Q: The target is a CHC2 zinc finger domain-containing protein from Pseudonocardiaceae, possibly just one domain of it: MAPPPPGSPESRDIVDLVGRYTSLVPAGPGAWRGTCPVCGSSAFRVRLFYGTFHCFGCGVAGDGDAFLAAVGLCS

The starting binder is an antibody Fv: VH: DVQLVESGGGLVQPGGSRKLSCAASGFTFSNYDMHWVRQAPEMGLEWVAYISSLGQVTYYGDTVKGRFTISRDNPKNTLFLQMTSLRSEDTAMYYCAREGDSGYPHEYEMDYWGQGTSVTVSS VL: NIMLTQSPSSLAVSAGERVTMSCKSTQSLFYEKYKINFLAWYQQKPGQSPKLLIYWASTRDSGVPDRFTGSGSGTDFTLTINSVQPEDLAVYYCHQDYYEPTFGGGTKLEIK

Predicted structure:
């Protein structure tokens, strides 16, 4: 797979990162939805360009580093 | 019923500062990422800044990086743009815009925009 | 940053005519992994704020008349208005958010 262009949100591909922990489906321009791997809520959103996630169930949100910290605390 | 109302524009001298506000109503503000976009008469539309729904992530366009700060007060349904070190090229109509949310069908990019507030940087 | 070049810069047509306008990107906006072109079209009528017309290159936003059609992929994109109405007087902008968001310079449509 070719690397993403420099400076693009795909260079850090948060959808691929989060997708290792939960199934994601496309849900709009640059957005994905799935089940929060921290709390199990279906109110969980991932934004490709900005490299962010937000769980409206438990309130965890942030960038890829914040996501890894959040799932690491649950292991 | 989605409404976004910008305020705080006006005339300012070069090197000055100005804080813009955007009052949101008709939707759950804390669920939405927000943007500022500006439009100079001869330059067209230019994206200025982004802030995530809870304010944890921000991005800025290269022309404003280091001079402008986007922020939000979710309990008050208000988005802000603090501008400093203003230059003549910052003269524009400033819009706040809501990023579409994947929680509803057909929610998309910047799906609702305010009417704008004008900033003029002139000596 | 990705440069978006729109052409023509302006055009004037009679109501009922078909118009086509172009947006070309310096880099591809198609990301094969997700099968999305990160290209949108906005309409700005005189004295109004921009309004989203088309996202993902070809998907109309809710409430947008079917005379507006977006097409293209990769670097070359087109907005077509099949039968221009007087209310379509506007500047049309393309926009990408594959990278740091940018807008094209706009195409001004006038009705004779």
């Amino acid at each position: 797979m070719a690397p993403p262009p420099p400076g693009s949100p795909e260079s850090r591909d948060i959808v691929d990162l989060v997708g290792r922990y939960t199934s994601l489906v496309p849900a709009g321009p640059g957005a994905w939805r799935g089940t929060c791997p921290v709390c199990g809520s279906s109110a969980f959103r991932v934004r490709l360009f900005y490299g962010t996630f937000h769980c409206f169930g438990c309130g965890v949100a942030g960038d890829g580093d914040a996501f890894l910290a959040a799932v690491g605390l649950c292991s | 019923d989605v409404q976004l109302v910008e305020s705080g524009g006006g005339l300012v001298q070069p090197g000055g500062s100005r804080k813009l506000s955007c009052a949101a109503s008709g939707f759950t503000f804390s669920n939405y990422d927000m943007h500022w976009v500006r439009q100079a008469p001869e330059m067209g539309l230019e994206w200025v800044a982004y802030i995530s729904s809870l304010g944890q992530v921000t991005y800025y366009g290269d022309t404003v990086k280091g001079r402008f700060t986007i922020s939000r007060d979710n309990p008050k349904n208000t988005l802000f743009l603090q501008m400093t070190s203003l230059r003549s090229e910052d003269t524009a109509m400033y819009y706040c815009a809501r990023e579409g949310d994947s929680g509803y069908p057909h929610e998309y990019e910047m799906d609702y925009w305010g009417q704008g507030t004008s900033v003029t940087v002139s000596s | 940053n990705i440069m978006l070049t729109q052409s023509p810069s302006s055009l004037a047509v009679s109501a009922g005519e078909r118009v086509t306008m172009s947006c070309k990107s310096t880099q591809s906006l198609f990301y094969e992994k997700y099968k999305i072109n990160f290209l949108a079209w906005y309409q700005q009528k005189p004295g109004q704020s921009p309004k989203l017309l088309i996202y993902w290159a070809s998907t109309r936003d809710s409430g947008v008349p079917d005379r507006f059609t977006g097409s293209g992929s990769g670097t070359d994109f087109t907005l077509t208005i099949n039968s221009v109405q007087p209310e379509d007087l506007a500047v049309y902008y393309c926009h990408q958010d594959y990278y740091e968001p940018t807008f094209g310079g706009g195409t001004k449509l006038e009705i004779k």

Where is the site?

A: It spans strand residues such as W32, R45, R47 and T52, loop residues such as P6, P29, F49 and Y50, and helical V15 and D16. Target residues have no prefix, while H: and L: mark the binder's heavy and light chains, each numbered sequentially. All structures and binding effects here are predictions from computer models, not measurements. The starting binder, our first working design, has no reliable pose.

Q: Suppose trial 1 brings in H:Q56K in CDR-H2 and L:P101S in CDR-L3. Does the binder become poorer?

A: Yes, it is predicted to be poorer, so both are dropped. One substitution adds a positive charge and the other frees a constrained backbone, but with no dependable pose before or after, contacts cannot explain the result.

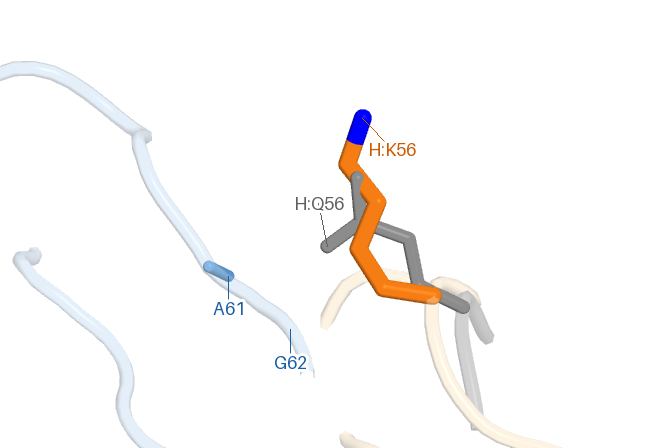
H:Q56K near A61 and G62, with the old side chain gray, the new one orange and target residues blue. In every panel, a dashed line is a polar contact in that particular model; only those that persist from model to model count as bonds in the text.

Q: Where does trial 2, H:Y108T in CDR-H3 with L:Y98L in CDR-L3, stand against the working design?

A: Ahead in the predictions, and both are kept. A pose emerges in which L:L98 grazes L48 and F49, while H:T108 has no consistent contact. Leucine may suit those hydrophobic neighbors, but this trial cannot divide the credit.

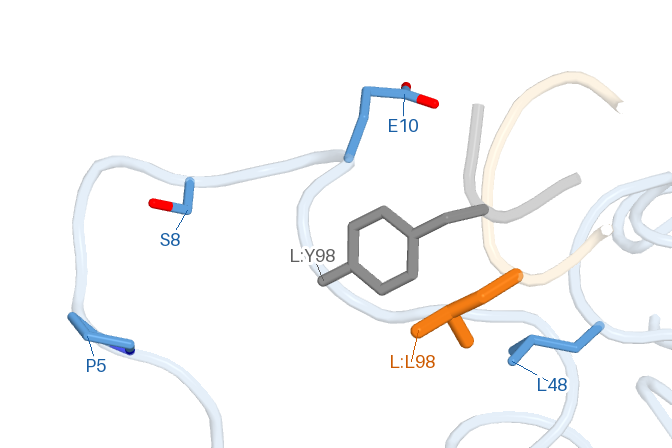
L:Y98L with P5, S8, E10 and L48.

Q: In trial 3, does L:F38E in CDR-L1 tighten or loosen the grip?

A: It tightens the modelled grip and is carried forward. The phenylalanine lies against W32, whereas the glutamate hydrogen-bonds to the backbone of G30. An exposed backbone seems to reward a polar partner more than W32 rewards this ring.

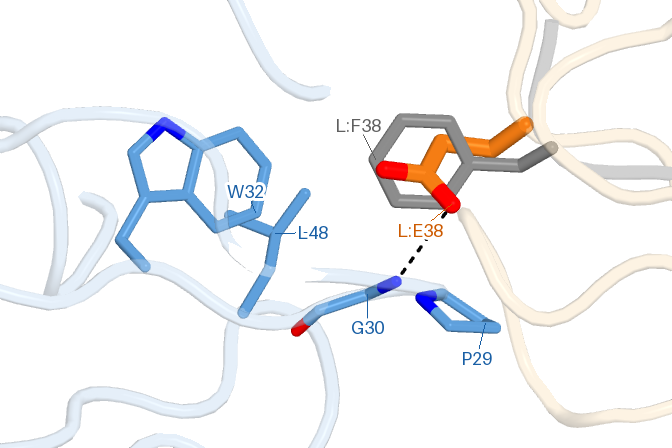
L:F38E with P29, G30, W32 and L48.

Q: Does trial 4, H:N31R in CDR-H1 with L:Y31V in CDR-L1, gain or lose affinity?

A: It loses predicted affinity and is discarded. In the working design, H:N31 makes a backbone hydrogen bond with R45 and touches F56. L:Y31 nestles among P6, G7, D13, W32 and L48, hydrogen-bonding to D13. Afterward the pose becomes uncertain. Valine lacks tyrosine's reach and hydroxyl, and arginine may repel R45, so either could be responsible.

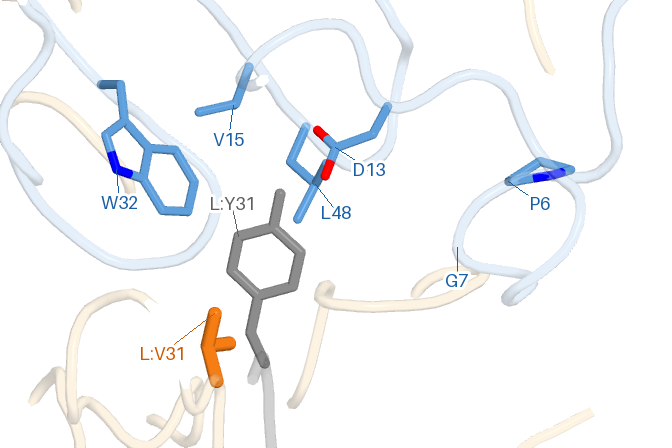
L:Y31V with P6, G7, D13, V15, W32 and L48.

Q: Suppose trial 5 introduces H:D33N in CDR-H1 and H:V57M in CDR-H2. Is this a poorer binder?

A: Yes, by prediction, and neither stays. H:D33 forms salt bridges with R45 and R47, while neutral asparagine only brushes R47. Methionine touches T52 and D63 just as valine does. The lost charge is the likelier cause, although salt bridges appear elsewhere and the substitutions are not separated.

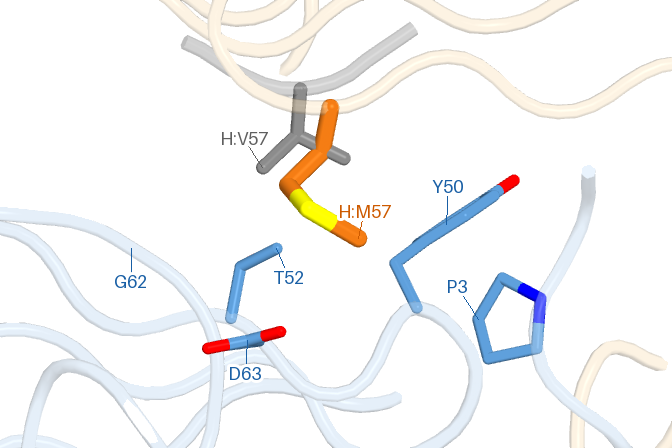
H:V57M with P3, Y50, T52, G62 and D63.

Q: Trial 6 is the reversal L:L98Y. Where does it stand?

A: Behind in computed binding, so leucine stays. Tyrosine keeps the P6 contact and adds L48, but L:Y31 and L:K33 lose G7, and H:V57 loses D63. The larger ring may unsettle its neighbors, which would fit leucine having helped in trial 2.

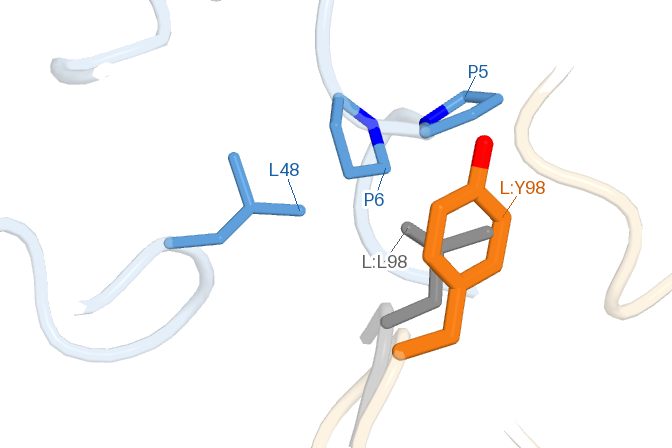
L:L98Y with P5, P6 and L48.

Q: Would trial 7, H:L54W and H:Y59N in CDR-H2, tighten or loosen the grip?

A: Loosen it, the model suggests, and both are dropped. Leucine touches H54 and A61, but bulkier tryptophan retains only A61. Asparagine still meets F49 and Y50, yet lacks tyrosine's hydrogen bond to the Y50 backbone. The salt bridge from H:D33 to R47 also goes, leaving no single culprit.

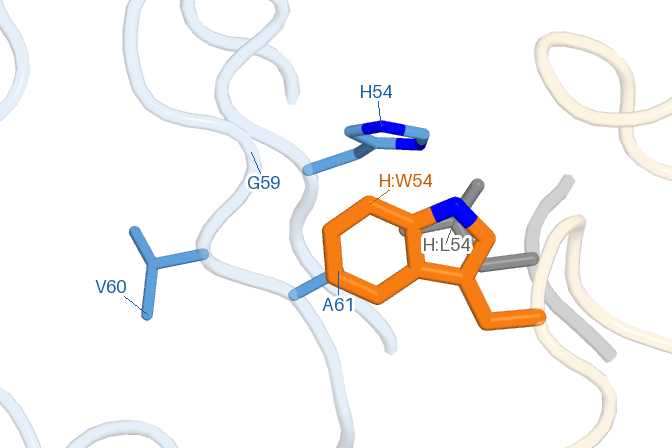
H:L54W with H54, G59, V60 and A61.

Q: Tell me whether trial 8, the reversal H:T108Y, gains or loses affinity.

A: It gains predicted affinity and becomes the working design. Neither residue holds a lasting target contact here. Elsewhere, L:I36 gains P26 and H:Y59 loses its hydrogen bond to Y50. The contacts offer no clear explanation, though the tyrosine might support the shape of CDR-H3.

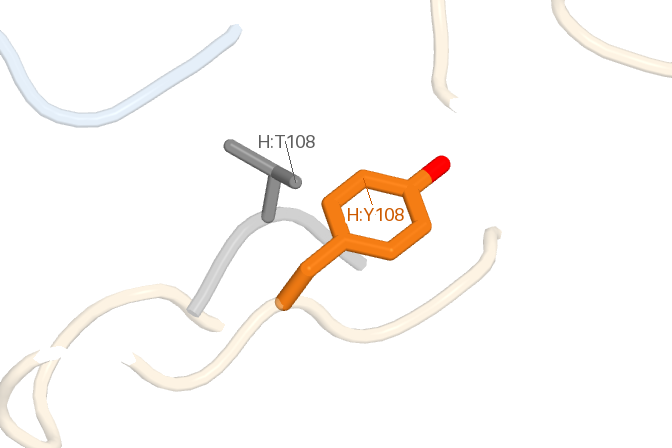
H:T108Y, with no target residue near enough to draw.

Q: Suppose trial 9 combines H:Y104R in CDR-H3 with L:Y34N in CDR-L1. Does binding get poorer?

A: Yes, it is expected to, and the pair is set aside. H:Y104 rests on A43 and F56, while arginine instead makes a backbone hydrogen bond with R33. L:Y34 covers V15, P26 and W32, and the shorter asparagine misses V15. Both substitutions give up aromatic packing.

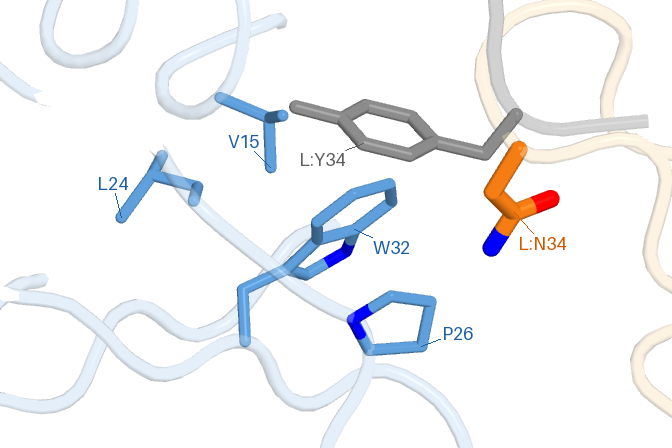
L:Y34N with V15, L24, P26 and W32.

Q: Where does H:Y104R alone stand in trial 10?

A: About level in predicted binding, so the working design is unchanged. The A43 and F56 contacts vanish, and arginine finds no stable partner. R47 swaps its salt bridge from H:D33 to L:D97. The ring at H:104 appears dispensable, which points to L:Y34N as the liability in trial 9.

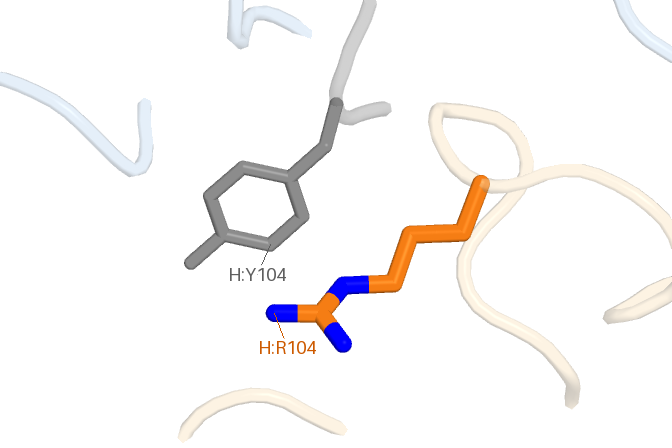
H:Y104R, with the old binder superimposed on the new pose and no target residue close enough to show.

Q: In trial 11, does H:D101Y in CDR-H3 tighten or loosen the grip?

A: It is predicted to tighten it, and is adopted. Aspartate touches R45 and forms a salt bridge with R47. Tyrosine gives up that bridge but lies against A27 and R45, with a backbone hydrogen bond to R45. Other acidic residues are available to the arginines, so packing may be worth more here than another charge.

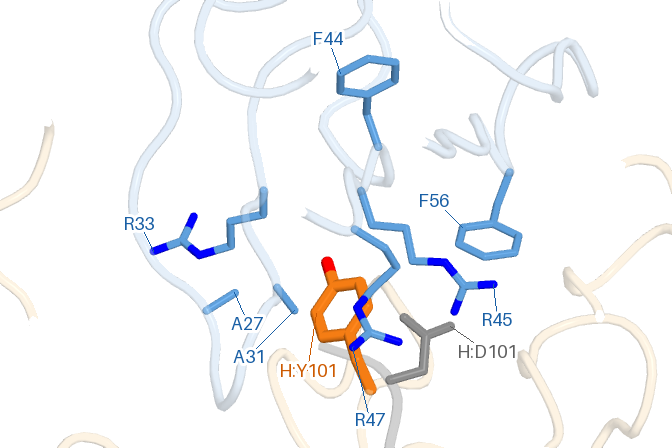
H:D101Y with A27, A31, R33, F44, R45, R47 and F56.

Q: Does trial 12, L:P101V, gain or lose affinity?

A: It loses a great deal of computed affinity, so proline stays. Proline sits against both F49 and Y50, valine against F49 only. H:N31 and H:S53 also lose their hydrogen bonds with R45. Proline probably both shapes CDR-L3 and fits the aromatic pair, consistent with the setback involving serine in trial 1.

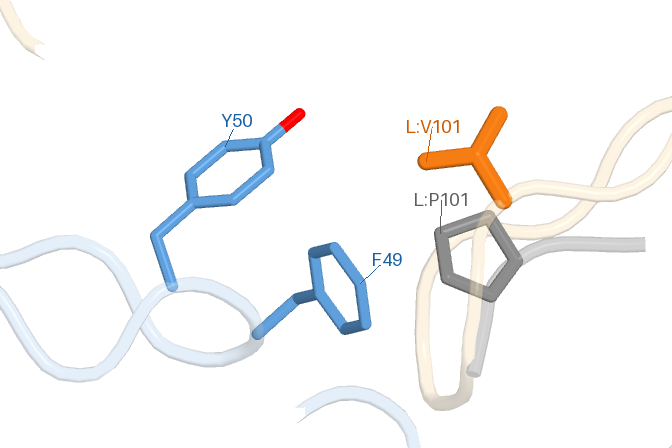
L:P101V with F49 and Y50.

Q: Suppose trial 13 makes H:E99D and H:E109G in CDR-H3. Is the binder poorer?

A: No, it is predicted to be better, and both carry forward. The shorter acid preserves the R47 salt bridge. H:E109 has no regular partner, and glycine just skims P29. H:S102 gains A27 and R45, although H:N31 and H:S53 lose hydrogen bonds with R45. Trimming side chains may let the loop resettle, but neither substitution can claim the gain alone.

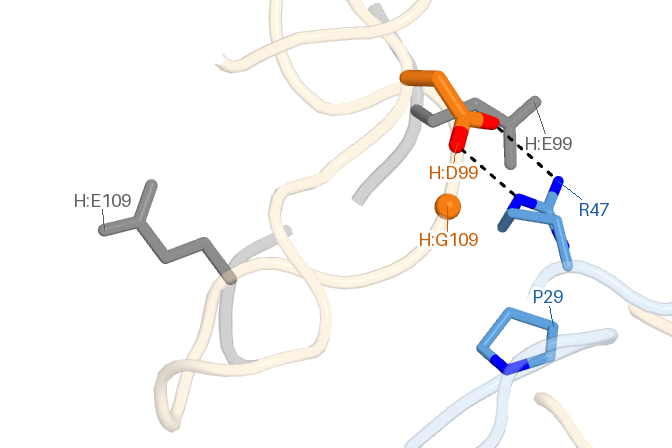
H:E99D and H:E109G with P29 and R47.

Q: Where does trial 14, L:K33R in CDR-L1 with L:Y99T in CDR-L3, stand?

A: Behind, as modelled, and neither is retained. Lysine bonds to the S11 backbone and pairs with D13, while arginine pairs with D16 instead. Tyrosine rests on P6, whereas threonine scarcely reaches F49. Losing the ring against proline is a plausible cost, but so is the rearranged charge pairing.

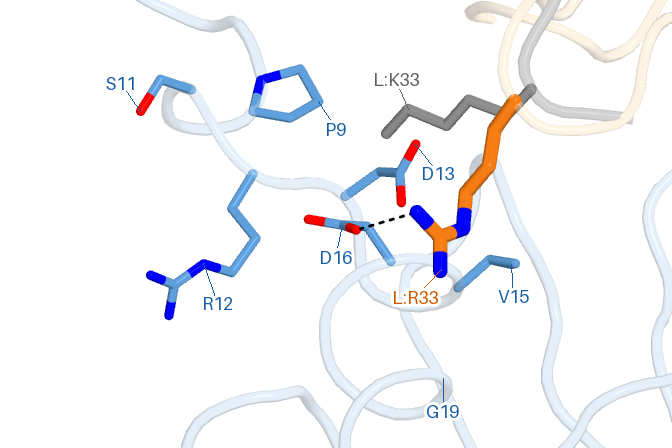
L:K33R with P9, S11, R12, D13, V15, D16 and G19.

Q: Would trial 15, H:Y50N in CDR-H2, tighten or loosen the grip?

A: Loosen it greatly, according to the prediction, so tyrosine remains. H:Y50 lies against the target's Y50 and hydrogen-bonds to T52. Asparagine keeps the first contact but loses the bond, and H:S102 loses A27 and R45. This spot seems to need a long aromatic side chain with a polar tip.

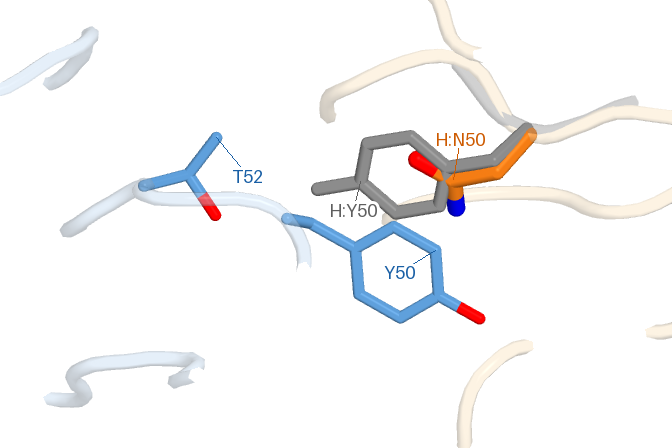
H:Y50N with the target's Y50 and T52.

Q: Does trial 16, H:S102G in CDR-H3, gain or lose affinity?

A: It gains predicted affinity and is kept. Serine touches A27 and R45, while glycine only grazes F56. Next door, H:Y101 leaves F56 to lie against P29 and A31, hydrogen-bonding to the P29 backbone. Glycine's flexibility may let that ring seat better.

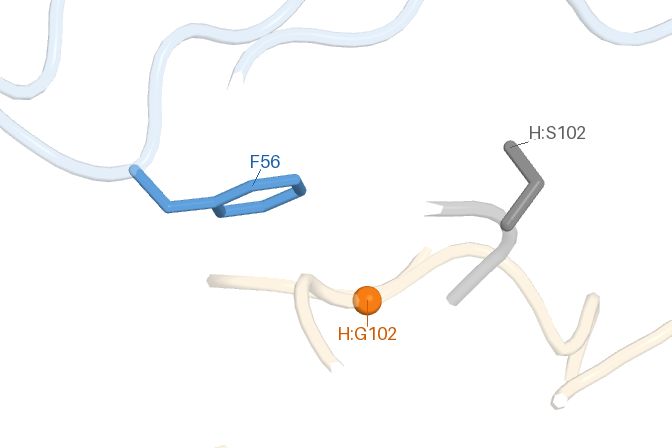
H:S102G near F56, with the old binder superimposed on the new pose.

Q: Which design is best overall?

A: The one from trial 16, with a confidently modelled interface and far better predicted binding than the start. It carries H:E99D, H:D101Y, H:S102G, H:E109G, L:F38E and L:Y98L: VH: DVQLVESGGGLVQPGGSRKLSCAASGFTFSNYDMHWVRQAPEMGLEWVAYISSLGQVTYYGDTVKGRFTISRDNPKNTLFLQMTSLRSEDTAMYYCARDGYGGYPHEYGMDYWGQGTSVTVSS VL: NIMLTQSPSSLAVSAGERVTMSCKSTQSLFYEKYKINELAWYQQKPGQSPKLLIYWASTRDSGVPDRFTGSGSGTDFTLTINSVQPEDLAVYYCHQDLYEPTFGGGTKLEIK

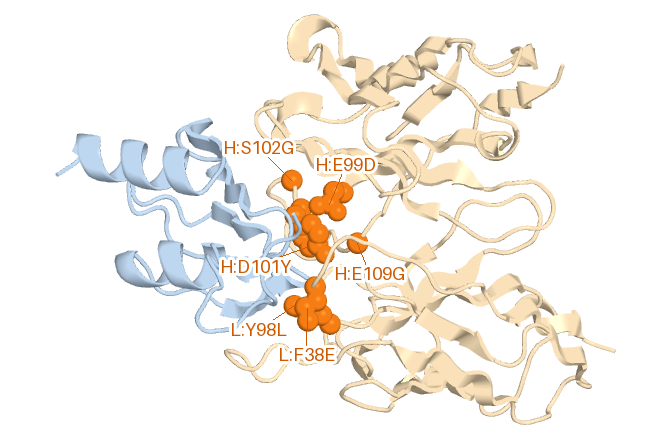
The final complex, with the target pale blue, the binder pale orange and side chains that differ from the start as orange spheres.

Q: What does this target want from a binder?

A: The predictions favor acids facing its arginines: H:D33 at R45, and H:D99 and L:D97 at R47. They also favor L:E38 for the G30 backbone and tyrosine at H:101, spanning P29, A31, R45 and R47, with glycine beside it. Around F49 and Y50, they favor proline at L:101 and tyrosine at H:50, whose replacements bring the largest predicted losses.

Leucine is preferred to tyrosine at L:98, and tyrosine to threonine at H:108, which ends up against A27, G28 and P29. L:Y31 and L:Y34 cover the surface around W32, though the evidence for them comes from paired substitutions.

The predictions argue against shrinking these tyrosines, adding bulk at L:98 and, less certainly, neutralizing H:D33. They also caution against judging a side chain by its own contacts, since a small residue may help by letting its neighbor fit.